Fitting a nanobody to a Bacteroidota endonuclease

A tyrosine lies on a strand of this putative endonuclease from Bacteroidota, offering a binder both an aromatic ring and a stretch of backbone. Around it are prolines and other nonpolar side chains, with charged residues nearby.

The target sequence: MYTKPYFVYILTNELMTVLYTGVTNDLEQRITEHYKQRGQNTSFAGRYNVYHLLYYEPYKYINEAIAREKEIKGLTREKKMKMINEMNPRLEFLNKEICGCWPPRDLPGRY

The starting nanobody: EVQLVESGGGLVQPGGSLTLSCAASGFPVRGSPMAWYRQAPGKKRELVAAIFLGGFPLYMDSVKGRFTISRDNAKNSVYLQMNSLRAEDTAVYYCARSRRTKLEVLSWGQGTLVTVSS

Predicted starting complex, target first:
């Protein structure tokens, strides 16, 4: 039997001043989509160049992931950063590890 | 060269416990999702448990609460602690290295047999 997990994830900008929480069934594709929208005014994440992955948690069921997303969105920044630091003590951007290469191949660069 | 070597399989009575080990070489286990699969006779190979970056586990419902997956980055090894074993857990257990977040298997071990029988 093959299982495709759901993920709760947290993205940030280069200086880590903005935190964005989301849920997806395809983390690699979702991070790539955020990167493609960098600098665009069509979304909050696009306007603030929020595409660096700091944190993720896998779930088997979408309801679990949605409940966790809501819980995380209710946390203070301090509590979010403590949680992130426990999983990712070096606060490294995880994009390359998750996607295999970063930035994504064959995408137009931004100026 | 990537290699995965399982050990710890054997014969055990119902309600018993076993620990499976998977020694990995050729890549760091902390950088890939690692998983245990099992295949019972006449059945398709199925996911049992996976462990992701940061140590987050994922379990199939049939084993949740009884099995624990863990990782030792210093020994480059992955473990499956199996408690409260049942006859239905009888299978060949395989360690797997998975592709990032989709759990597509890139490398398999040769398997270790677990038999749960009175």
């Amino acid at each position: 039997m093959y299982t495709k997990p759901y993920f709760v994830y947290i993205l940030t900008n280069e200086l880590m001043t903005v935190l964005y929480t989301g849920v997806t069934n395809d983390l690699e594709q979702r991070i790539t989509e955020h990167y493609k929208q960098r600098g665009q005014n069509t979304s909050f994440a696009g306007r603030y160049n929020v595409y660096h992955l700091l944190y993720y948690e896998p779930y088997k069921y979408i309801n679990e992931a949605i409940a966790r997303e809501k819980e995380i969105k209710g946390l203070t920044r301090e509590k979010k950063m403590k949680m992130i630091n426990e999983m990712n003590p070096r606060l490294e951007f995880l994009n390359k590890e998750i996607c295999g290469c970063w930035p994504p191949r064959d995408l137009p660069g931004r100026y | 060269e990537v290699q995965l070597v399982e050990s710890g399989g054997g014969l055990v009575q119902p309600g018993g416990s076993l620990t499976l080990s998977c020694a990995a070489s050729g890549f760091p286990v902390r950088g890939s999702p690692m998983a245990w699969y099992r295949q019972a006779p006449g059945k398709k190979r199925e996911l049992v448990a996976a462990i992701f970056l940061g140590g987050f586990p994922l379990y199939m419902d049939s084993v949740k609460g009884r099995f624990t997956i863990s990782r030792d980055n210093a020994k480059n090894s992955v473990y499956l602690q199996m408690n409260s074993l049942r006859a239905e857990d009888t299978a060949v257990y395989y360690c797997a290295r998975s592709r990032r977040t989709k759990l597509e298997v890139l490398s398999w071990g040769q398997g270790t047999l677990v038999t749960v029988s009175s």

All structures and outcomes here come from a model's assessment of a predicted interface, and none has been checked by experiment. Residues are numbered sequentially along each chain, without an antibody numbering scheme.

The nanobody starts out gripping mainly through two loops, CDR2 and CDR3. Each candidate edits the incumbent, meaning the best nanobody so far, and its edits carry forward only if it takes over.

Q: What does R99Y/L103K do in CDR3? Binder R99 has no steady partner, while L103 rests on target P5.

A: Predicted affinity is far lower, and the model cannot place the nanobody with confidence. Putting a charge at a nonpolar contact may be costly, though either edit could be responsible.

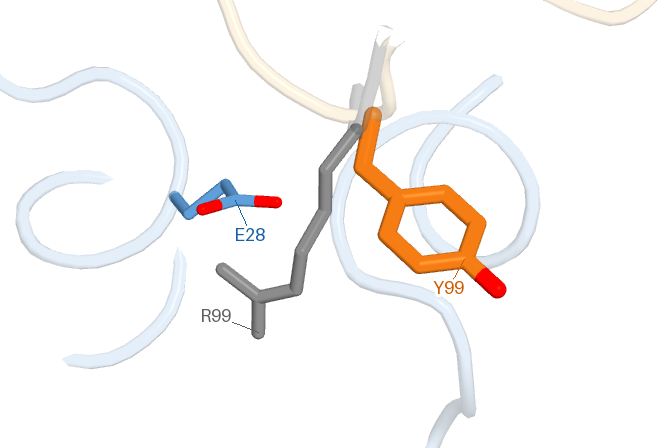
R99Y is overlaid on the earlier pose near target E28, with the old side chain gray, the new one orange and the target blue. Each close-up shows one of several predicted models, with close polar atoms joined by dashes; only those that persist from model to model count as bonds in the text.

Q: How does F56Y/K102R fare? Binder F56 in CDR2 covers target Y55, E57, P58 and M87, while K102 in CDR3 forms a salt bridge with target D26 and touches E28.

A: The calculation disfavors it. The tyrosine keeps only P58 and M87, the arginine keeps only the bridge, and binder L53 loses its packing. Even these conservative edits seem to loosen the fit.

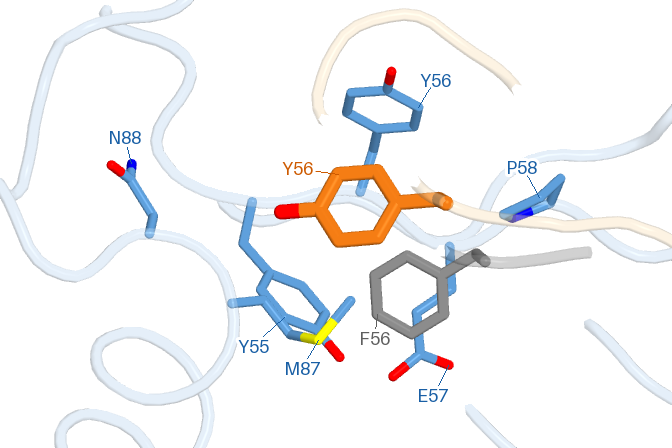
F56Y is shown with target Y55, E57, P58 and M87.

Q: What about L53Y/L103R? Binder L53 in CDR2 touches target Y56, M87 and L94 and hydrogen bonds to Y56 through its backbone, while L103 meets target P5.

A: This pair is expected to hurt. The tyrosine holds Y56 but gives up M87 and L94. The arginine keeps P5 and adds a hydrogen bond to the target's T3 backbone, apparently too little compensation.

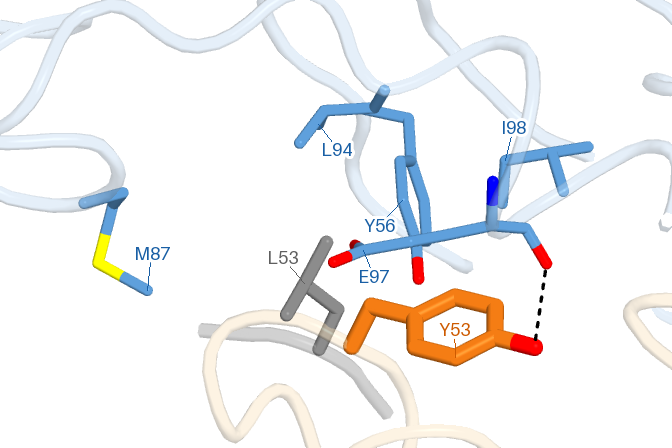
L53Y is shown among target Y56, M87, L94, E97 and I98.

Q: What happens with F52Q? This CDR2 phenylalanine lies against target F7, Y56 and P58.

A: By the model, the candidate is much less likely to bind, and no reliable pose emerges. A polar glutamine probably cannot replace an aromatic ring in this hydrophobic cluster.

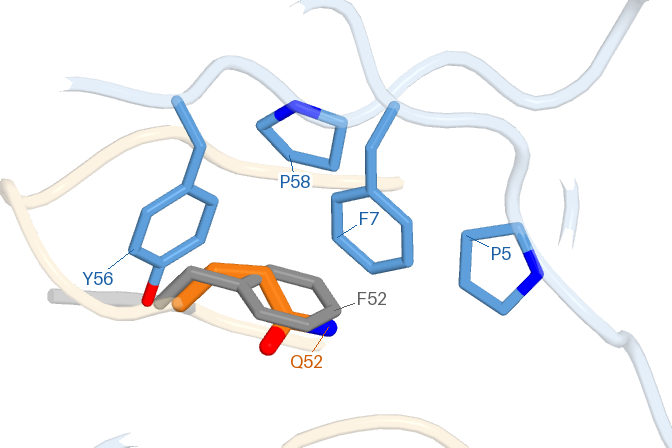
F52Q is overlaid on the earlier pose beside target P5, F7, Y56 and P58.

Q: How does CDR3 take R100G/T101S? Binder R100 bridges to target E28, hydrogen bonds to the I98 backbone and touches I98, C99 and G100. Binder T101 contacts target F7 and I98.

A: Predicted affinity is higher, making this the incumbent. The glycine only grazes the target, while the serine sits against target F7 and L27. Smaller residues may let the loop settle differently, but this candidate cannot separate the two edits.

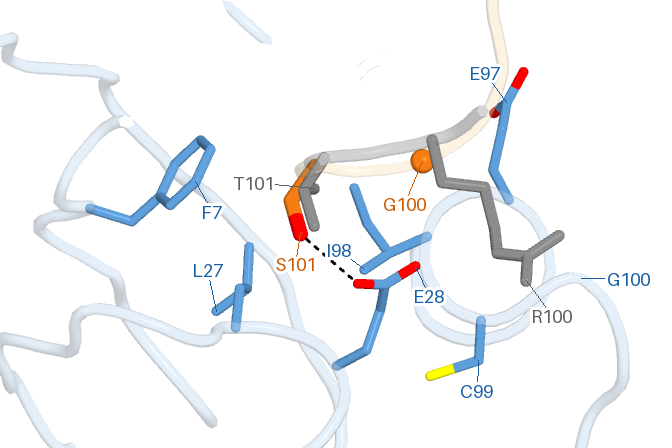
R100G/T101S is shown with target F7, L27, E28 and I98.

Q: What does F56A do, removing the binder ring that covers target Y55, E57, P58 and M87?

A: It lowers predicted affinity. Alanine reaches only P58, so lost packing is the likely cost.

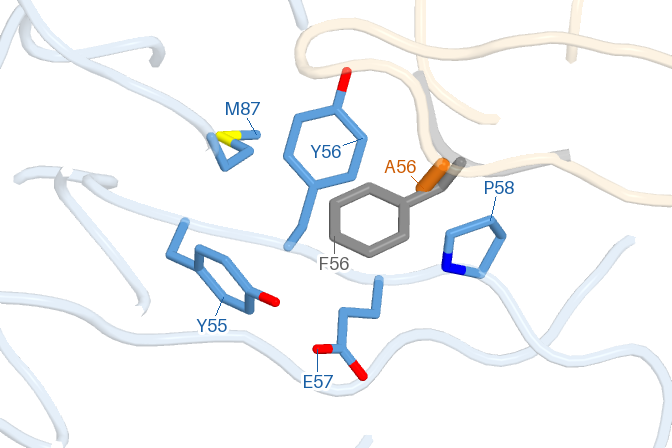
F56A is shown beside target Y55, E57, P58 and M87.

Q: And F56D, which offers that same patch an acid in place of the ring?

A: The calculation strongly disfavors it and finds no dependable pose. Aspartate would bring a negative charge close to target E57 and nonpolar surface, plausibly adding a penalty to the lost packing.

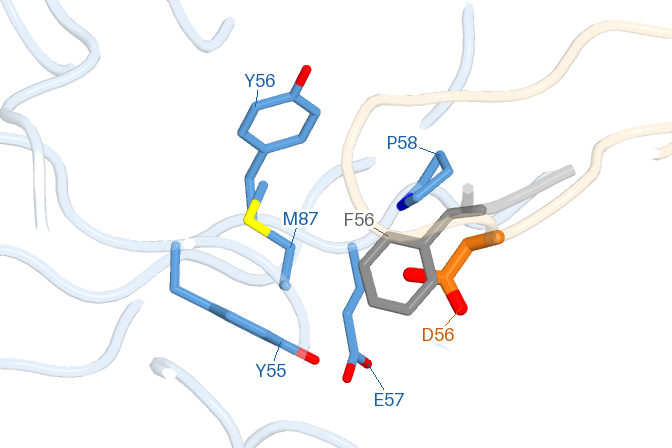
F56D is shown with target Y55, E57, P58 and M87.

Q: What comes of F56S/S101T? Binder F56 still covers that patch, and S101 touches target F7 and L27.

A: Binding is less likely, by the model. The new serine retains only P58. The threonine adds packing with target Y56 and I98 and hydrogen bonding with E28, which seemingly cannot offset the missing ring.

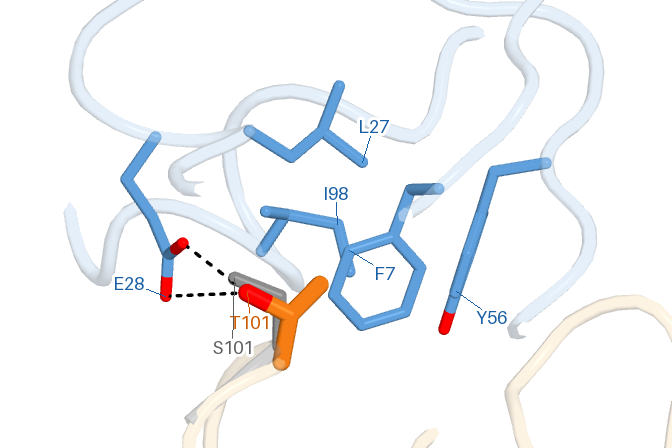
S101T is shown among target F7, L27, E28, Y56 and I98.

Q: How about R99K/S101T? Binder R99 only brushes target E97, and S101 again starts against F7 and L27.

A: Predicted affinity drops. The lysine hardly reaches target G100. The threonine gains contacts with E28 and I98, but binder K102 loses a salt bridge to target E28, as it did in the previous candidate. Serine may suit position 101 better, although threonine is not tested alone.

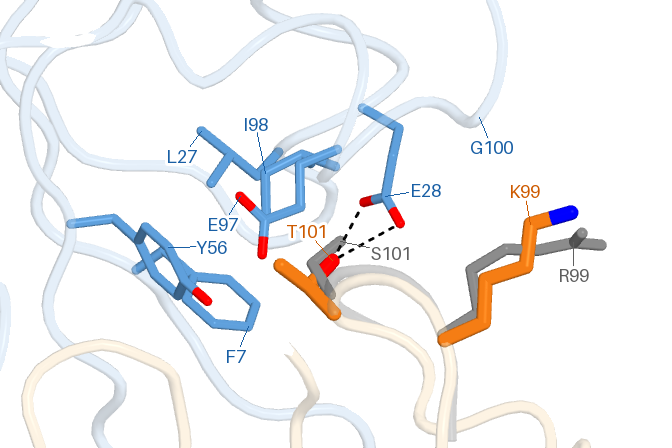
R99K/S101T is shown with target F7, L27, E28, E97, I98 and G100.

Q: What does F56R make of the ring's place on target Y55, E57, P58 and M87?

A: The edit is expected to hurt. Arginine leaves that patch and touches target Y59 instead. Like the other replacements so far, it appears unable to match phenylalanine's packing.

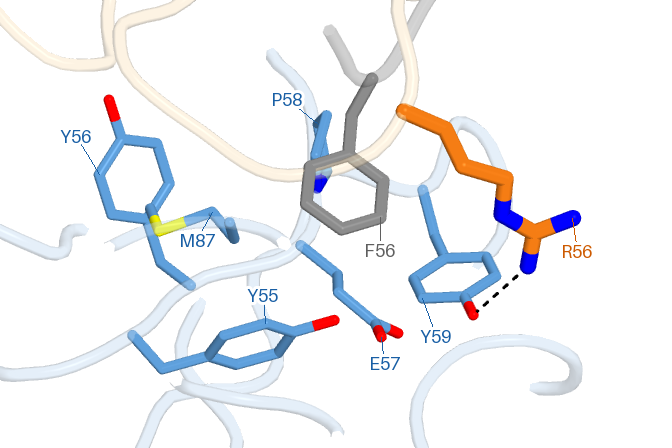
F56R is shown beside target Y55, E57, P58, Y59 and M87.

Q: What happens with G54N/F56A in CDR2? Binder G54 barely reaches target M87, while F56 spans its usual patch.

A: The calculation favors the pair, and it becomes the incumbent. Asparagine lies against target Y56, with hydrogen bonding that involves both residues' backbones, while alanine touches only P58. Since F56A alone was disfavored in the same incumbent, the credit goes to G54N, which probably anchors the loop to the strand.

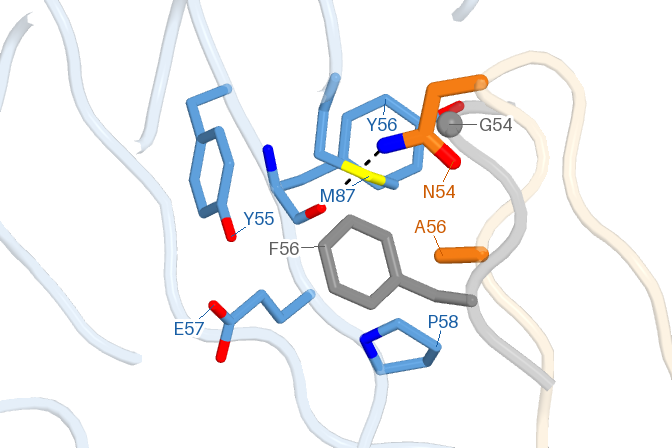
G54N/F56A is shown with target Y55, Y56, E57, P58 and M87.

Q: How does L53Y/G100K fare? Binder L53 now rests on target E97, and binder G100 skims target E28.

A: Predicted affinity is about the same, so the incumbent stays. The tyrosine touches target E97 and I98 and makes a backbone hydrogen bond to Y56, while the lysine leans on E28 without a salt bridge. The contacts do not explain why nothing is gained.

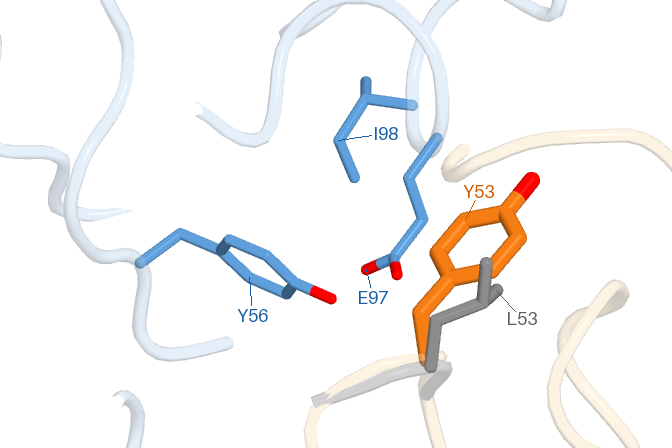
L53Y is shown beside target Y56, E97 and I98.

Q: What about G100R, returning the original arginine where the binder's glycine skims target E28?

A: This is expected to help, and it carries forward. Arginine recovers the E28 salt bridge, the hydrogen bond to the I98 backbone and the packing on target I98, C99 and G100. Its long, charged side chain seems well matched here, suggesting that the earlier gain from R100G/T101S came from the serine.

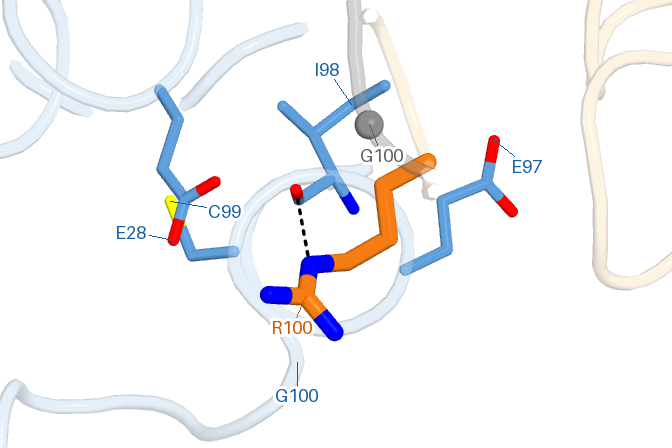
G100R is shown with target E28, I98, C99 and G100.

Q: What does N54S do? The binder's asparagine both touches and hydrogen bonds to target Y56.

A: Predicted affinity falls sharply. Serine still touches Y56, but the hydrogen bonding is gone, which supports the idea that it anchors CDR2.

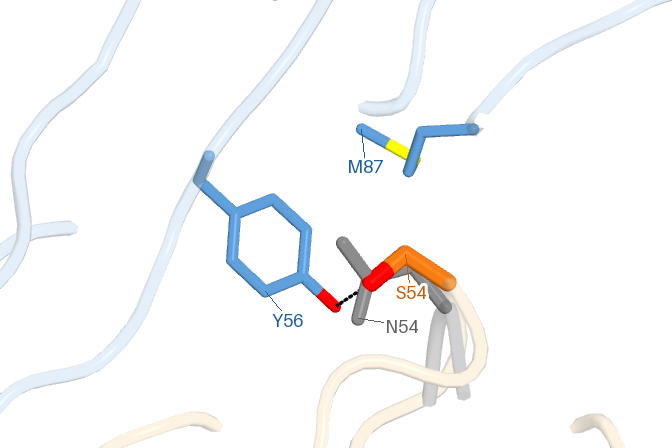
N54S is shown beside target Y56 and M87.

Q: How does CDR3 take L103N/V105F? Binder L103 sits on target T3 and P5, and V105 on target Y2.

A: The model makes binding far less likely and settles on no trustworthy pose. Asparagine may be too polar or phenylalanine too bulky, and the two effects cannot be told apart.

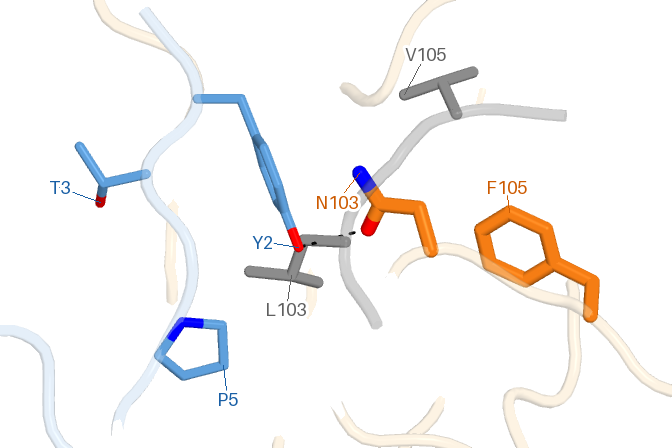
L103N/V105F is shown with target Y2, T3 and P5.

Q: What comes of P28T, at a CDR1 position with no steady target contact?

A: Predicted affinity rises, giving a new incumbent. Threonine has no steady contact either, but nearby binder R30 gains a salt bridge to target E97. Removing the rigid proline may free the loop to reach it.

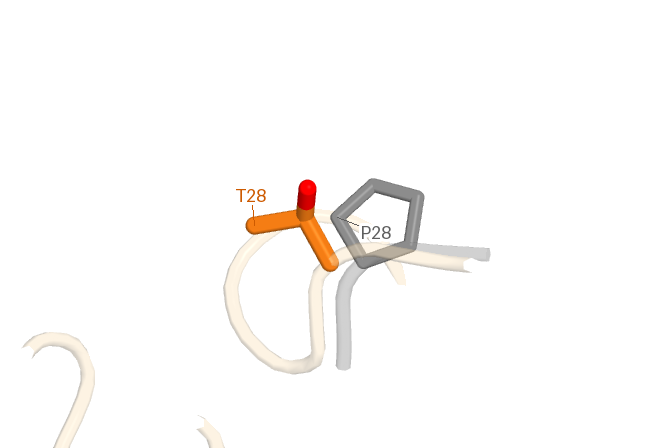
P28T is shown with no target residue close enough to draw.

Q: What about R30S/L58F? Binder R30 bridges to target E97, and L58 in CDR2 lies along target P58, Y59 and K60.

A: The pair is disfavored by the calculation. Phenylalanine adds target P5, but serine loses E97, and binder R100 loses its salt bridge and hydrogen bond. Those polar losses probably outweigh the extra packing.

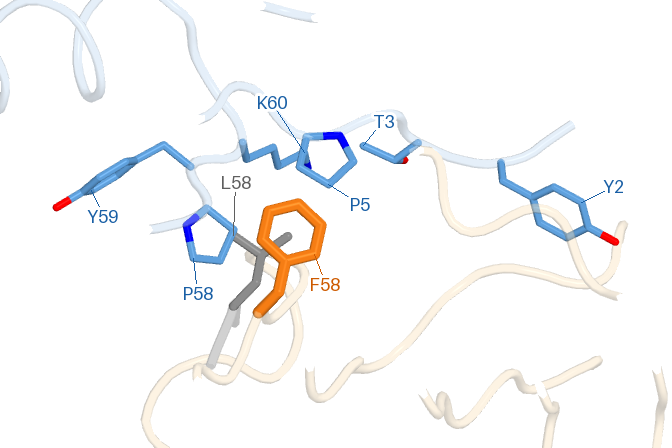
L58F is shown among target P5, P58, Y59 and K60.

Q: How does P57D fare? This CDR2 proline makes only glancing contact with target P58.

A: It is expected to hurt. Aspartate is just as peripheral, but contacts shift elsewhere, including loss of binder R30's bridge to E97. The local contacts offer no explanation, though proline may help hold the loop's shape.

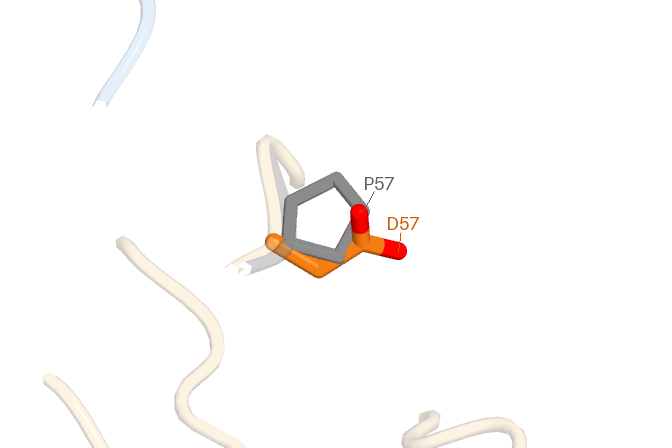
P57D is shown with no target residue near enough to draw.

Q: What happens with R30G/L58M? Binder R30 pairs with target E97, and L58 touches target P58, Y59 and K60.

A: Predicted affinity is lower. Methionine adds target P5, but glycine gives up the bridge, and binder R100 and S101 lose some contacts. Both R30 replacements point to the value of that bridge, although neither is separated from an L58 edit.

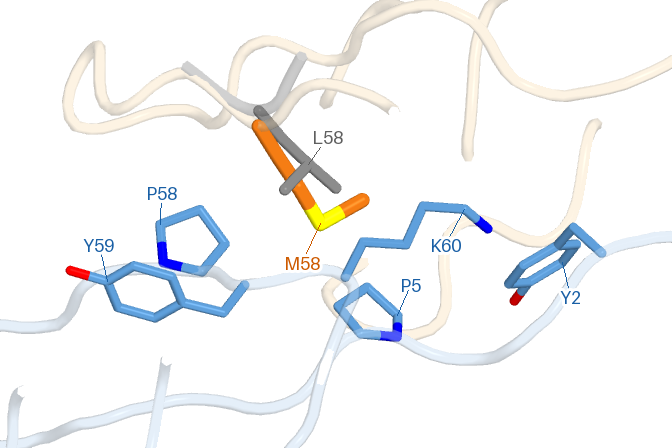
L58M is shown among target P5, P58, Y59 and K60.

The overall best design is the incumbent established by P28T, which differs from the start by P28T/G54N/F56A/T101S. Its predicted affinity is far higher than the starting nanobody's, and its interface is modelled with confidence.

Its sequence: EVQLVESGGGLVQPGGSLTLSCAASGFTVRGSPMAWYRQAPGKKRELVAAIFLNGAPLYMDSVKGRFTISRDNAKNSVYLQMNSLRAEDTAVYYCARSRRSKLEVLSWGQGTLVTVSS

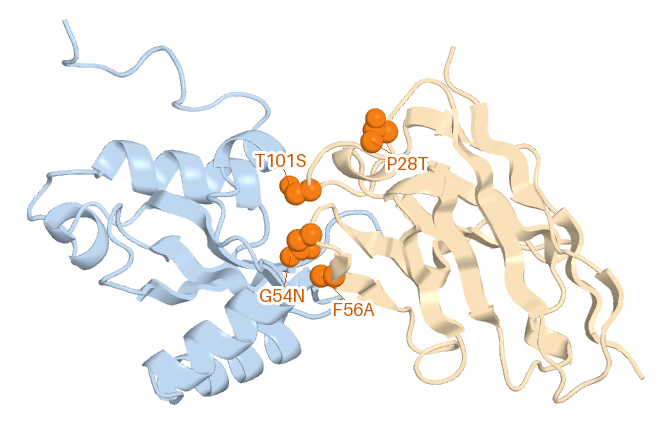
The final complex shows the target in pale blue and the binder in pale orange, with side chains that differ from the start as orange spheres.

The predictions favor a binder that holds the target's strand with CDR2. That means an aromatic F52 against target P5, F7 and P58, and an asparagine at 54 hydrogen bonding with target Y56. With that asparagine present, alanine suffices at binder position 56; without it, phenylalanine is preferred to everything tried. Binder L58 continues the nonpolar contact along target P58 to K60.

In CDR3, the calculation favors arginine at 100 for target E28 and the I98 backbone, probably a small serine at 101 beside target F7 and L27, and apparently a nonpolar L103 on target P5. Binder K102 and R30 supply positive charges for target D26 and E97, the latter bridge appearing once threonine replaces binder P28.

The clearest things to avoid in the binder, by the model, are glutamine at 52, serine at 54 and aspartate at 56 or 57. Polar or charged residues at 103 and the loss of R30 also look unfavorable, though that evidence comes only from paired edits.